# Antibody variants against integration host factor subunit beta

The target is the beta subunit of integration host factor, a bacterial DNA-bending protein, here from Verrucomicrobiota. The site is a mostly helical surface that includes a short stretch of loop.

Target sequence: MANFTKKEIIQEVSDRLGVTQTLSSKMFHMVLEIVSRELANSNNVVVRDFGTFETKIAKGRPGRNPKDPNKTIPIPDRAVVKFLVGKALKEKVAKTLPELQQRDSS

Starting antibody Fv: VH: QVQLQESGAGLVKPSETLSLTCGVAGGSVSKDAWSWIRQPPGKGLEWIGEILEGRFTFYNPSLKSRVTISVDTSKSQFSLKLSSVTAADTAVYYCARDGEDKDLALVFDYWGQGTLVTVSS VL: DIQMTQSPSILSASVGDRVTITCRASQSIDDDLAWYQQKPGKAPTLVIYDATSLLSGVPSRFSGTESGTEFTLTISSLQPDDFATYYCQQYYYLLRTFGQGTKLEIK

Here is the predicted structure of the unmutated complex.
């Protein structure tokens, strides 16, 4: 329903820790930069009980040639990022199912 | 409101250290974020670096080996030292504040008047 | 390093004209872009932040747009007070980077 944005995350960190918006912003962006760099180097980023960011190959497959159905055009392999949800986060989200069902049925 | 005033020598000899201070009124040098920015005559703006909360420094990589920014809380000032200057360091030097609310963070909402520093024999 | 390229370098215009200044980032900077106005002998003053947001007290004839890595500053009806040099500045990355400037001159 609502989006909790980058600016709202930064604001809450700044307010709760008593640091400037500028410092909170720099820390947030640096975390994202480090995560992005490590994934671009084909490394996993593991945050225990939150989740794991990993790079994977999404395997290619034969595709149909729309101009010649008897021939295939290969769909190439791709590098992708996957987020594997950690156990503790899964459990927290699982507890919200009744609320989600109520909202979606209205 | 915040008021900023640069001061320091306007003429510096090559190979020596350029030294400027910025007096701050209406803000806190130990709690806020403060930058130095320069502009060579007839040219554009170059961010030199900043000091946050009186302790965290971030410098432009092109100048990092020569730059020190520091705070003097008792005088409500922050300062710039730029070592080993050459004619290329001749510029108007501004001090500025990074904005403190979430919408103006990392932009410069208050600027000093600027002070020309000439590097010449 | 993130490079900010402004165009044109010099723009000649008359009072009443609609003018547009462009700033292009060499890589994604989200909407973390500001526009400053600088008059001769004076410090820059902030006009636009977050690419499109007008600073309080700035005339409504100023506006900003973004599309991908291209950003514009538009003055809808140029006034005598608007002849100045304009700079964009990115603040997405740790290194703050300014465009080279666009000088807006009277024709």
């Amino acid at each position: 329903m609502a989006n909790f944005t980058k600016k709202e995350i930064i604001q809450e960190v700044s307010d709760r820790l008593g640091v400037t918006q500028t410092l909170s912003s720099k820390m947030f962006h640096m975390v994202l930069e480090i995560v992005s760099r490590e994934l671009a180097n084909s490394n996993n980023v593991v945050v225990r009980d939150f989740g794991t960011f990993e790079t994977k190959i999404a395997k290619g497959r034969p595709g149909r040639n729309p101009k010649d159905p008897n021939k295939t055009i290969p769909i190439p392999d791709r590098a992708v990022v996957k987020f594997l949800v950690g156990k503790a986060l899964k459990e927290k989200v699982a507890k919200t199912l009744p609320e989600l069902q109520q909202r979606d049925s209205s | 409101q915040v008021q900023l005033q640069e001061s320091g020598a306007g003429l510096v000899k090559p190979s020596e250290t350029l030294s400027l201070t910025c007096g701050v009124a209406g803000g806190s040098v130990s709690k806020d974020a403060w930058s130095w920015i320069r502009q060579p005559p007839g040219k554009g703006l170059e961010w030199i670096g900043e000091i946050l909360e009186g302790r965290f420094t971030f410098y432009n990589p092109s100048l990092k080996s020569r730059v020190t920014i520091s705070v003097d809380t008792s005088k409500s000032q922050f300062s710039l030292k730029l070592s080993s200057v050459t004619a290329a360091d001749t510029a108007v030097y501004y001090c500025a504040r990074d904005g403190e609310d979430k919408d103006l963070a990392l932009v410069f909402d208050y600027w000093g008047q600027g002070t020309l520093v000439t590097v010449s024999s | 390093d993130i490079q900010m390229t402004q165009s044109p370098s010099i723009l000649s215009a008359s009072v009443g004209d609609r003018v547009t200044i462009t700033c292009r980032a060499s890589q994604s900077i989200d909407d973390d872009l500001a526009w400053y106005q600088q008059k001769p002998g004076k410090a820059p003053t902030l006009v636009i932040y977050d690419a499109t947001s007008l600073l309080s007290g700035v005339p409504s004839r100023f506006s900003g747009t973004e599309s991908g890595t291209e950003f514009t500053l538009t003055i809808s009806s140029l006034q005598p007070d608007d002849f100045a040099t304009y700079y964009c500045q990115q603040y997405y990355y740790l290194l703050r980077t300014f465009g080279q400037g666009t000088k807006l001159e009277i024709k």

All structures and binding outcomes here are computed predictions, and none has been measured in an assay. Antibody residues are marked HC (heavy chain) or LC (light chain) and numbered sequentially along each chain, while unmarked residues belong to the target. Each round makes one mutation in the best design so far and is compared with that design.

## LC CDR3

Round 1 makes LC Y93->G, removing a tyrosine that only grazes target E33. Taken on its own, the mutation appears to favor binding in the prediction, and it is carried forward.

The glycine lies lightly against K26 and H29, and HC L106 loses its packing with K26. These contacts do not explain the gain. Possibly the loop settles more easily with a flexible glycine in place of a bulky ring.

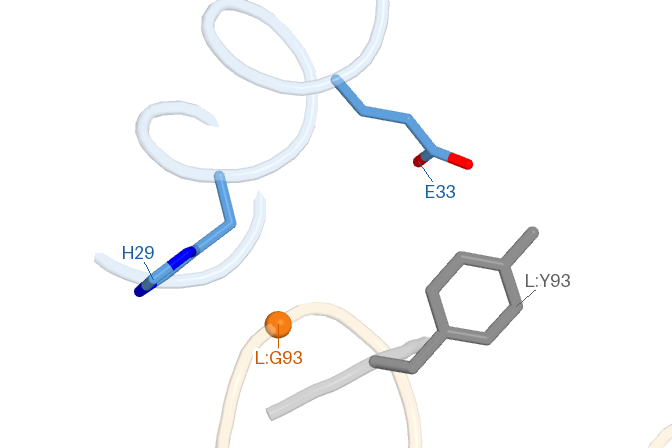
LC Y93->G, with the old side chain in gray, the new residue in orange and target H29 and E33 in blue. Here and below, any dashes link polar atoms that lie close in one sampled model; the text follows the consensus of the predictions, so the two can differ.

Round 2 tries LC Y91->W, enlarging an aromatic residue that has no stable contact with the target. The sequence containing it is predicted to bind with about the same tightness, so LC Y91 stays.

Tryptophan finds no steady partner either. LC R96 no longer sits close to the like-charged K26, but any relief of repulsion seems too small to matter.

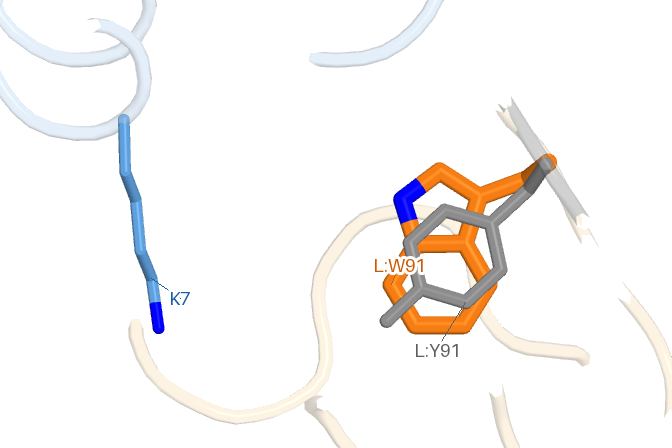
LC Y91->W, shown with target K7.

## HC CDR3 around target Q21

Round 3 tests HC A105->S, adding a hydroxyl to an alanine that rests against Q21. As modelled, this variant may well bind as tightly as the best design so far, and it is not kept.

Serine preserves the packing and adds a hydrogen bond to Q21. That bond may only repay the cost of taking the hydroxyl out of water.

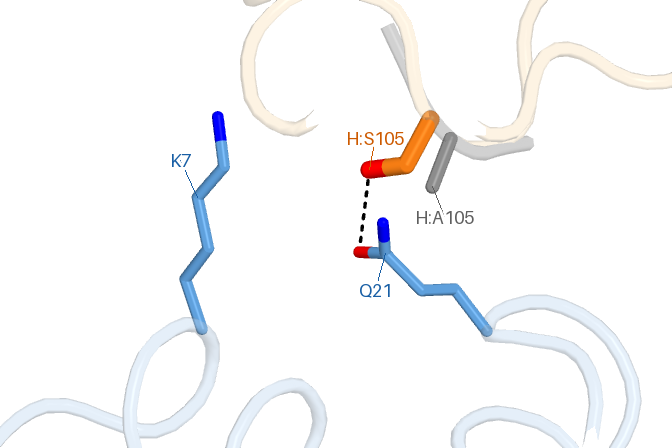
HC A105->S, shown with target K7 and Q21.

Round 4 makes HC E100->D, shortening a glutamate that just brushes Q21. By itself, this mutation is predicted to favor binding, and it joins the best design so far.

Aspartate packs against T20 and forms a hydrogen bond to the backbone of Q21. Since the charge is unchanged, geometry is the likely reason: the shorter, less flexible side chain seems to place its carboxylate where the target backbone can meet it.

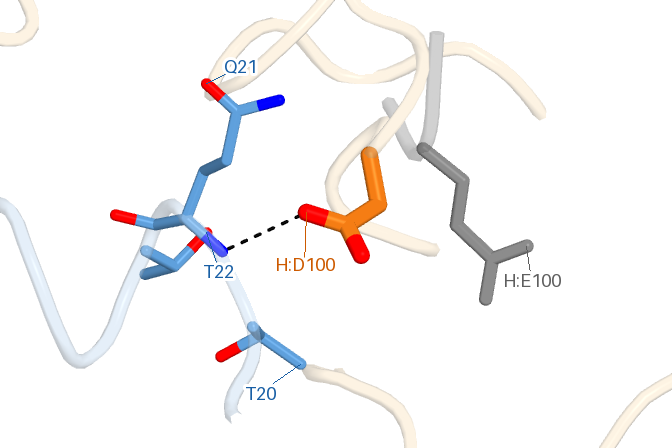
HC E100->D, shown with target T20, Q21 and T22.

## HC CDR2 and the LC loops

Round 5 introduces HC L52->Y in CDR2, where leucine lies against T22, L23 and K26. The sequence containing it is predicted to bind far more loosely, and leucine is retained.

Tyrosine touches the same residues, but its surroundings change. HC D98 trades its hydrogen bond to T22 for packing, HC E50 stops packing against K26, and LC D31 loses a salt bridge to K7. New contacts, from the HC G99 backbone to T22 and from LC L94 to E33, apparently do not compensate. The ring is probably too large for this central position and displaces its neighbors.

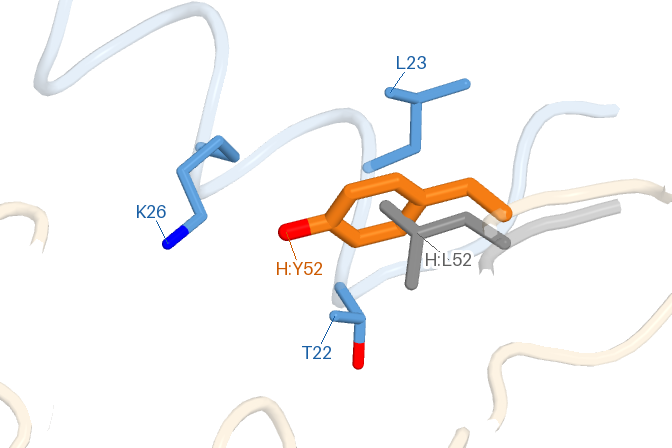
HC L52->Y, shown with target T22, L23 and K26.

Round 6 tries LC Y92->T in CDR3, replacing a tyrosine that leans on H29. Taken alone, the variant is expected to bind less tightly than the best design so far, and it is dropped.

Threonine forms a hydrogen bond to K6 but gives up H29. A broad aromatic contact with histidine is probably worth more than a bond to a flexible lysine.

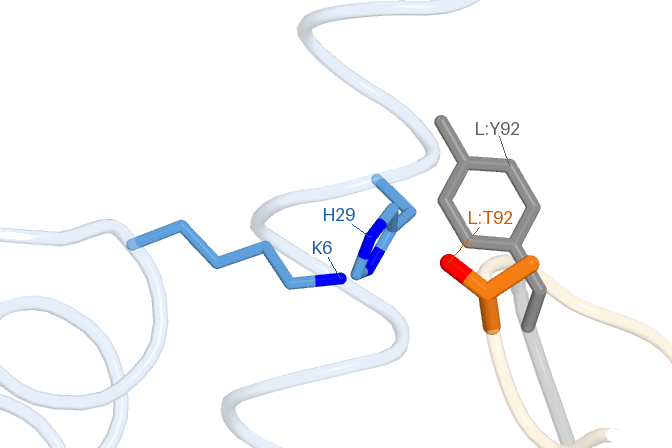
LC Y92->T, shown with target K6 and H29.

Round 7 makes LC T52->S at a CDR2 position with no lasting target contact. On its own, the mutation appears binding-neutral in the model, so threonine stays.

Serine does not engage the target either, which likely explains why losing a methyl group matters so little.

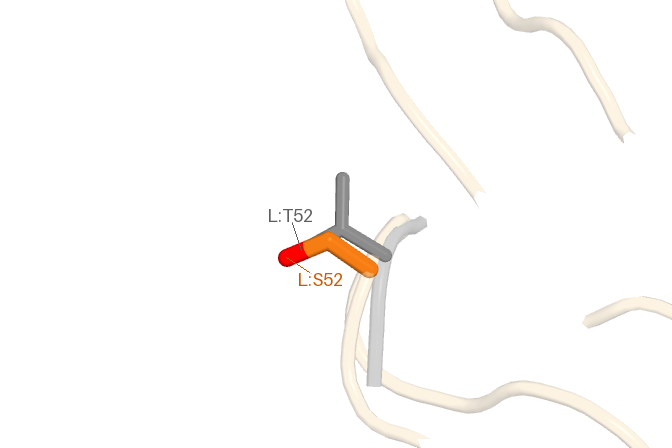
LC T52->S, with no target residue near enough to draw.

Round 8 tests HC F58->Q in CDR2, where the phenyl ring packs against K26. The sequence with glutamine is computed to bind more loosely and is set aside.

Glutamine holds no steady contact with the target. Lysine has a long hydrocarbon stem beneath its charge, and a flat nonpolar ring probably covers that stem better than a polar amide can.

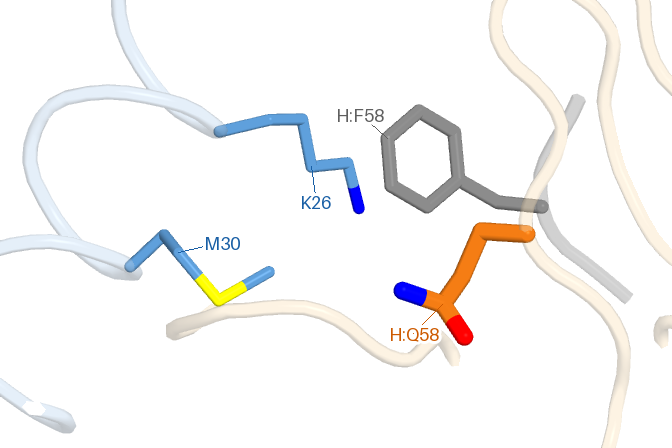
HC F58->Q, shown with target K26 and M30.

## Target V19 to L23

Round 9 tries HC E53->D in CDR2. The glutamate packs against V19, T20 and L23 and hydrogen bonds to both the side chain and backbone of T20. In the prediction, this variant may well bind as tightly as the best design so far, which keeps its glutamate.

Aspartate loses V19 but preserves the other contacts, including the bonds to T20, while HC D98 gains packing against T22. Either acid seems able to supply the polar contacts that T20 accepts here.

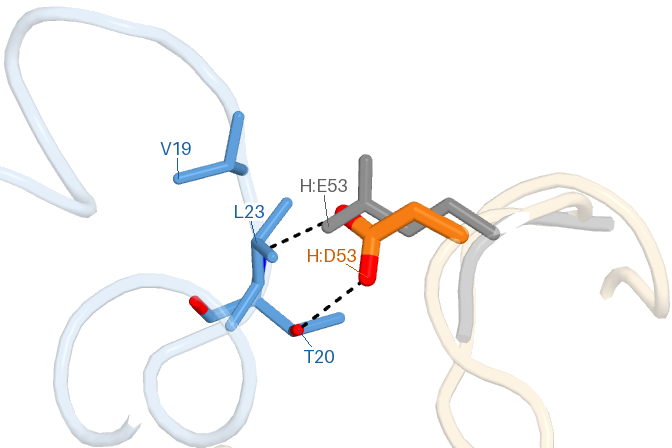
HC E53->D, shown with target V19, T20 and L23.

Round 10 makes HC D98->I in CDR3, replacing an aspartate that hydrogen bonds to T22. Taken on its own, the mutation appears to favor predicted binding, and it is carried forward.

Isoleucine packs against T22, and HC D100 gains a hydrogen bond to the Q21 side chain. Threonine offers a methyl group as well as a hydroxyl, so a nonpolar partner may suit it while avoiding the cost of burying a charge. The neighboring bond may also contribute.

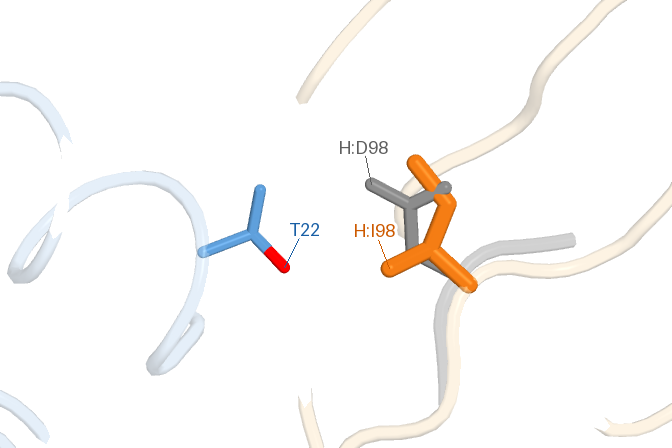
HC D98->I, shown with target T22.

## LC CDR3 and HC CDR1

Round 11 tests LC L95->Y, at a CDR3 leucine in glancing contact with K26. The sequence containing it is predicted to bind with essentially unchanged tightness, and the mutation is not adopted.

Tyrosine makes no persistent target contact, so its extra surface presumably goes unused.

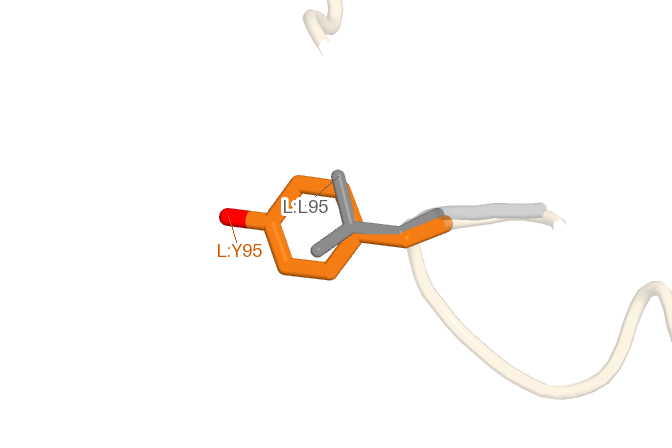
LC L95->Y, with no target residue within drawing range.

Round 12 makes HC K31->D, reversing the charge of a CDR1 residue that only skims T20. Taken alone, the variant is expected to bind about as tightly as the best design so far, so lysine remains.

Aspartate touches T20 just as lightly. Although the site is rich in lysines, this position probably lies too far from them for its charge to count.

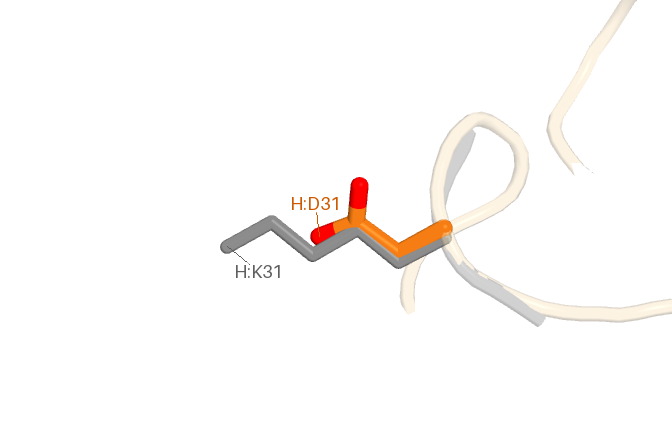
HC K31->D, with no target residue close enough to appear.

## HC CDR2 at the target loop

Round 13 tries HC E53->L, putting a nonpolar residue in place of the glutamate that bonds to T20 and packs against V19, T20 and L23. By itself, the mutation appears to disfavor binding in the model, and it is not kept.

Leucine packs only against L23. The hydrogen bonds to T20 disappear, as does the bond from HC D100 to the Q21 side chain. Given that aspartate is tolerated, the carboxylate is probably what matters.

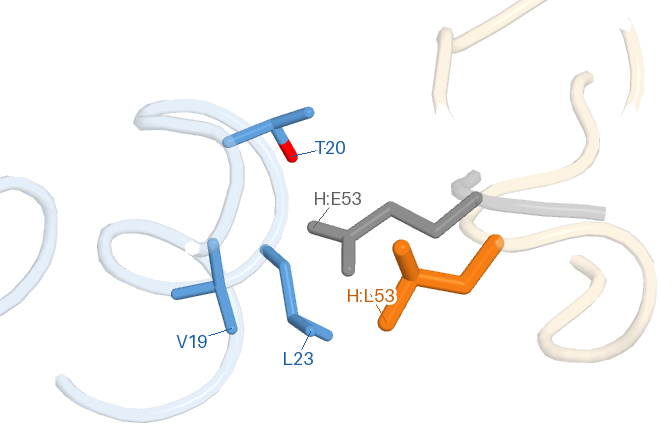
HC E53->L, shown with target V19, T20 and L23.

Round 14 makes HC E53->V, exchanging the same T20-bonded glutamate for a short, branched side chain. The sequence containing it is predicted to bind more loosely, and glutamate stays.

Valine scarcely reaches L23 and cannot replace the bonds to T20. HC D100 again loses its bond to the Q21 side chain, and HC E50 its packing against K26, while LC L94 gains contact with E33. The missing carboxylate is again the likely cause.

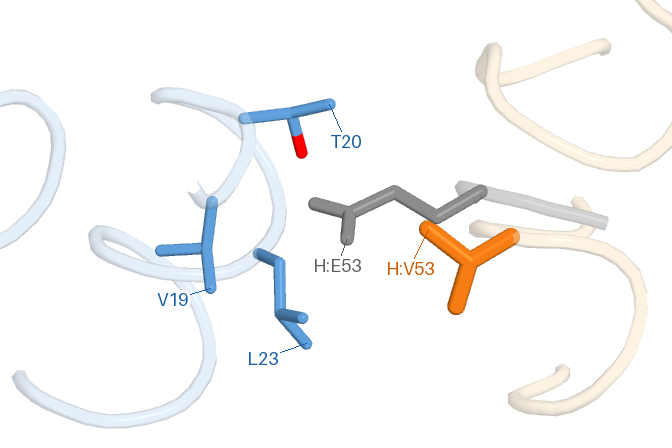
HC E53->V, shown with target V19, T20 and L23.

## LC CDR3 at target K26 and M30

Round 15 tests LC L94->V. The leucine packs against K26 and M30, and its backbone hydrogen bonds to K26. As modelled, the variant may well bind as tightly as the best design so far, so leucine is retained.

Valine keeps the backbone bond and the M30 contact but no longer packs against K26. That packing seems dispensable, perhaps because HC residues also cover this lysine.

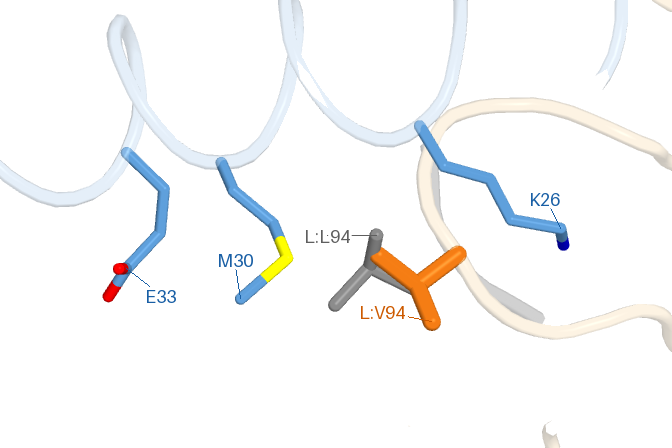
LC L94->V, shown with target K26, M30 and E33.

## The whole interface

The best design overall combines LC Y93->G, HC E100->D and HC D98->I. Its predicted binding ranks far above that of the start, and its modelled interface is moderately confident.

Final sequence: VH: QVQLQESGAGLVKPSETLSLTCGVAGGSVSKDAWSWIRQPPGKGLEWIGEILEGRFTFYNPSLKSRVTISVDTSKSQFSLKLSSVTAADTAVYYCARIGDDKDLALVFDYWGQGTLVTVSS VL: DIQMTQSPSILSASVGDRVTITCRASQSIDDDLAWYQQKPGKAPTLVIYDATSLLSGVPSRFSGTESGTEFTLTISSLQPDDFATYYCQQYYGLLRTFGQGTKLEIK

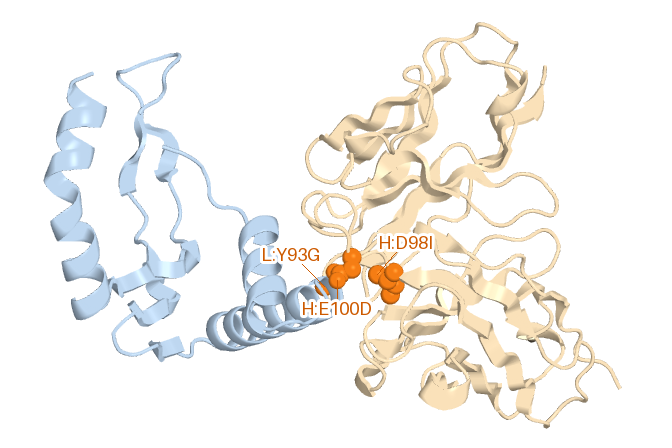
The whole final complex, with the target in pale blue, the antibody in pale orange and the side chains that differ from the start as orange spheres.

The predictions favor acidic hydrogen-bond partners for target T20 and Q21: glutamate or aspartate at HC 53, and aspartate at HC 100. Along T22, L23 and K26 they favor well-fitted nonpolar side chains, namely HC I98, HC L52 and HC F58. In LC CDR3 they favor the ring of LC Y92 against H29, with glycine beside it at LC 93.

The modelled interface also pairs target lysines with acids. HC E50 meets K26, while LC D30, LC D31, LC D32 and LC D50 gather around K6 and K7, although no round tests these positions.

The predictions argue against a bulky ring at HC 52, nonpolar residues at HC 53, and smaller polar replacements for the rings at HC 58 and LC 92. They show little to gain from larger aromatics at LC 91 or LC 95, or from reversing the charge at HC 31.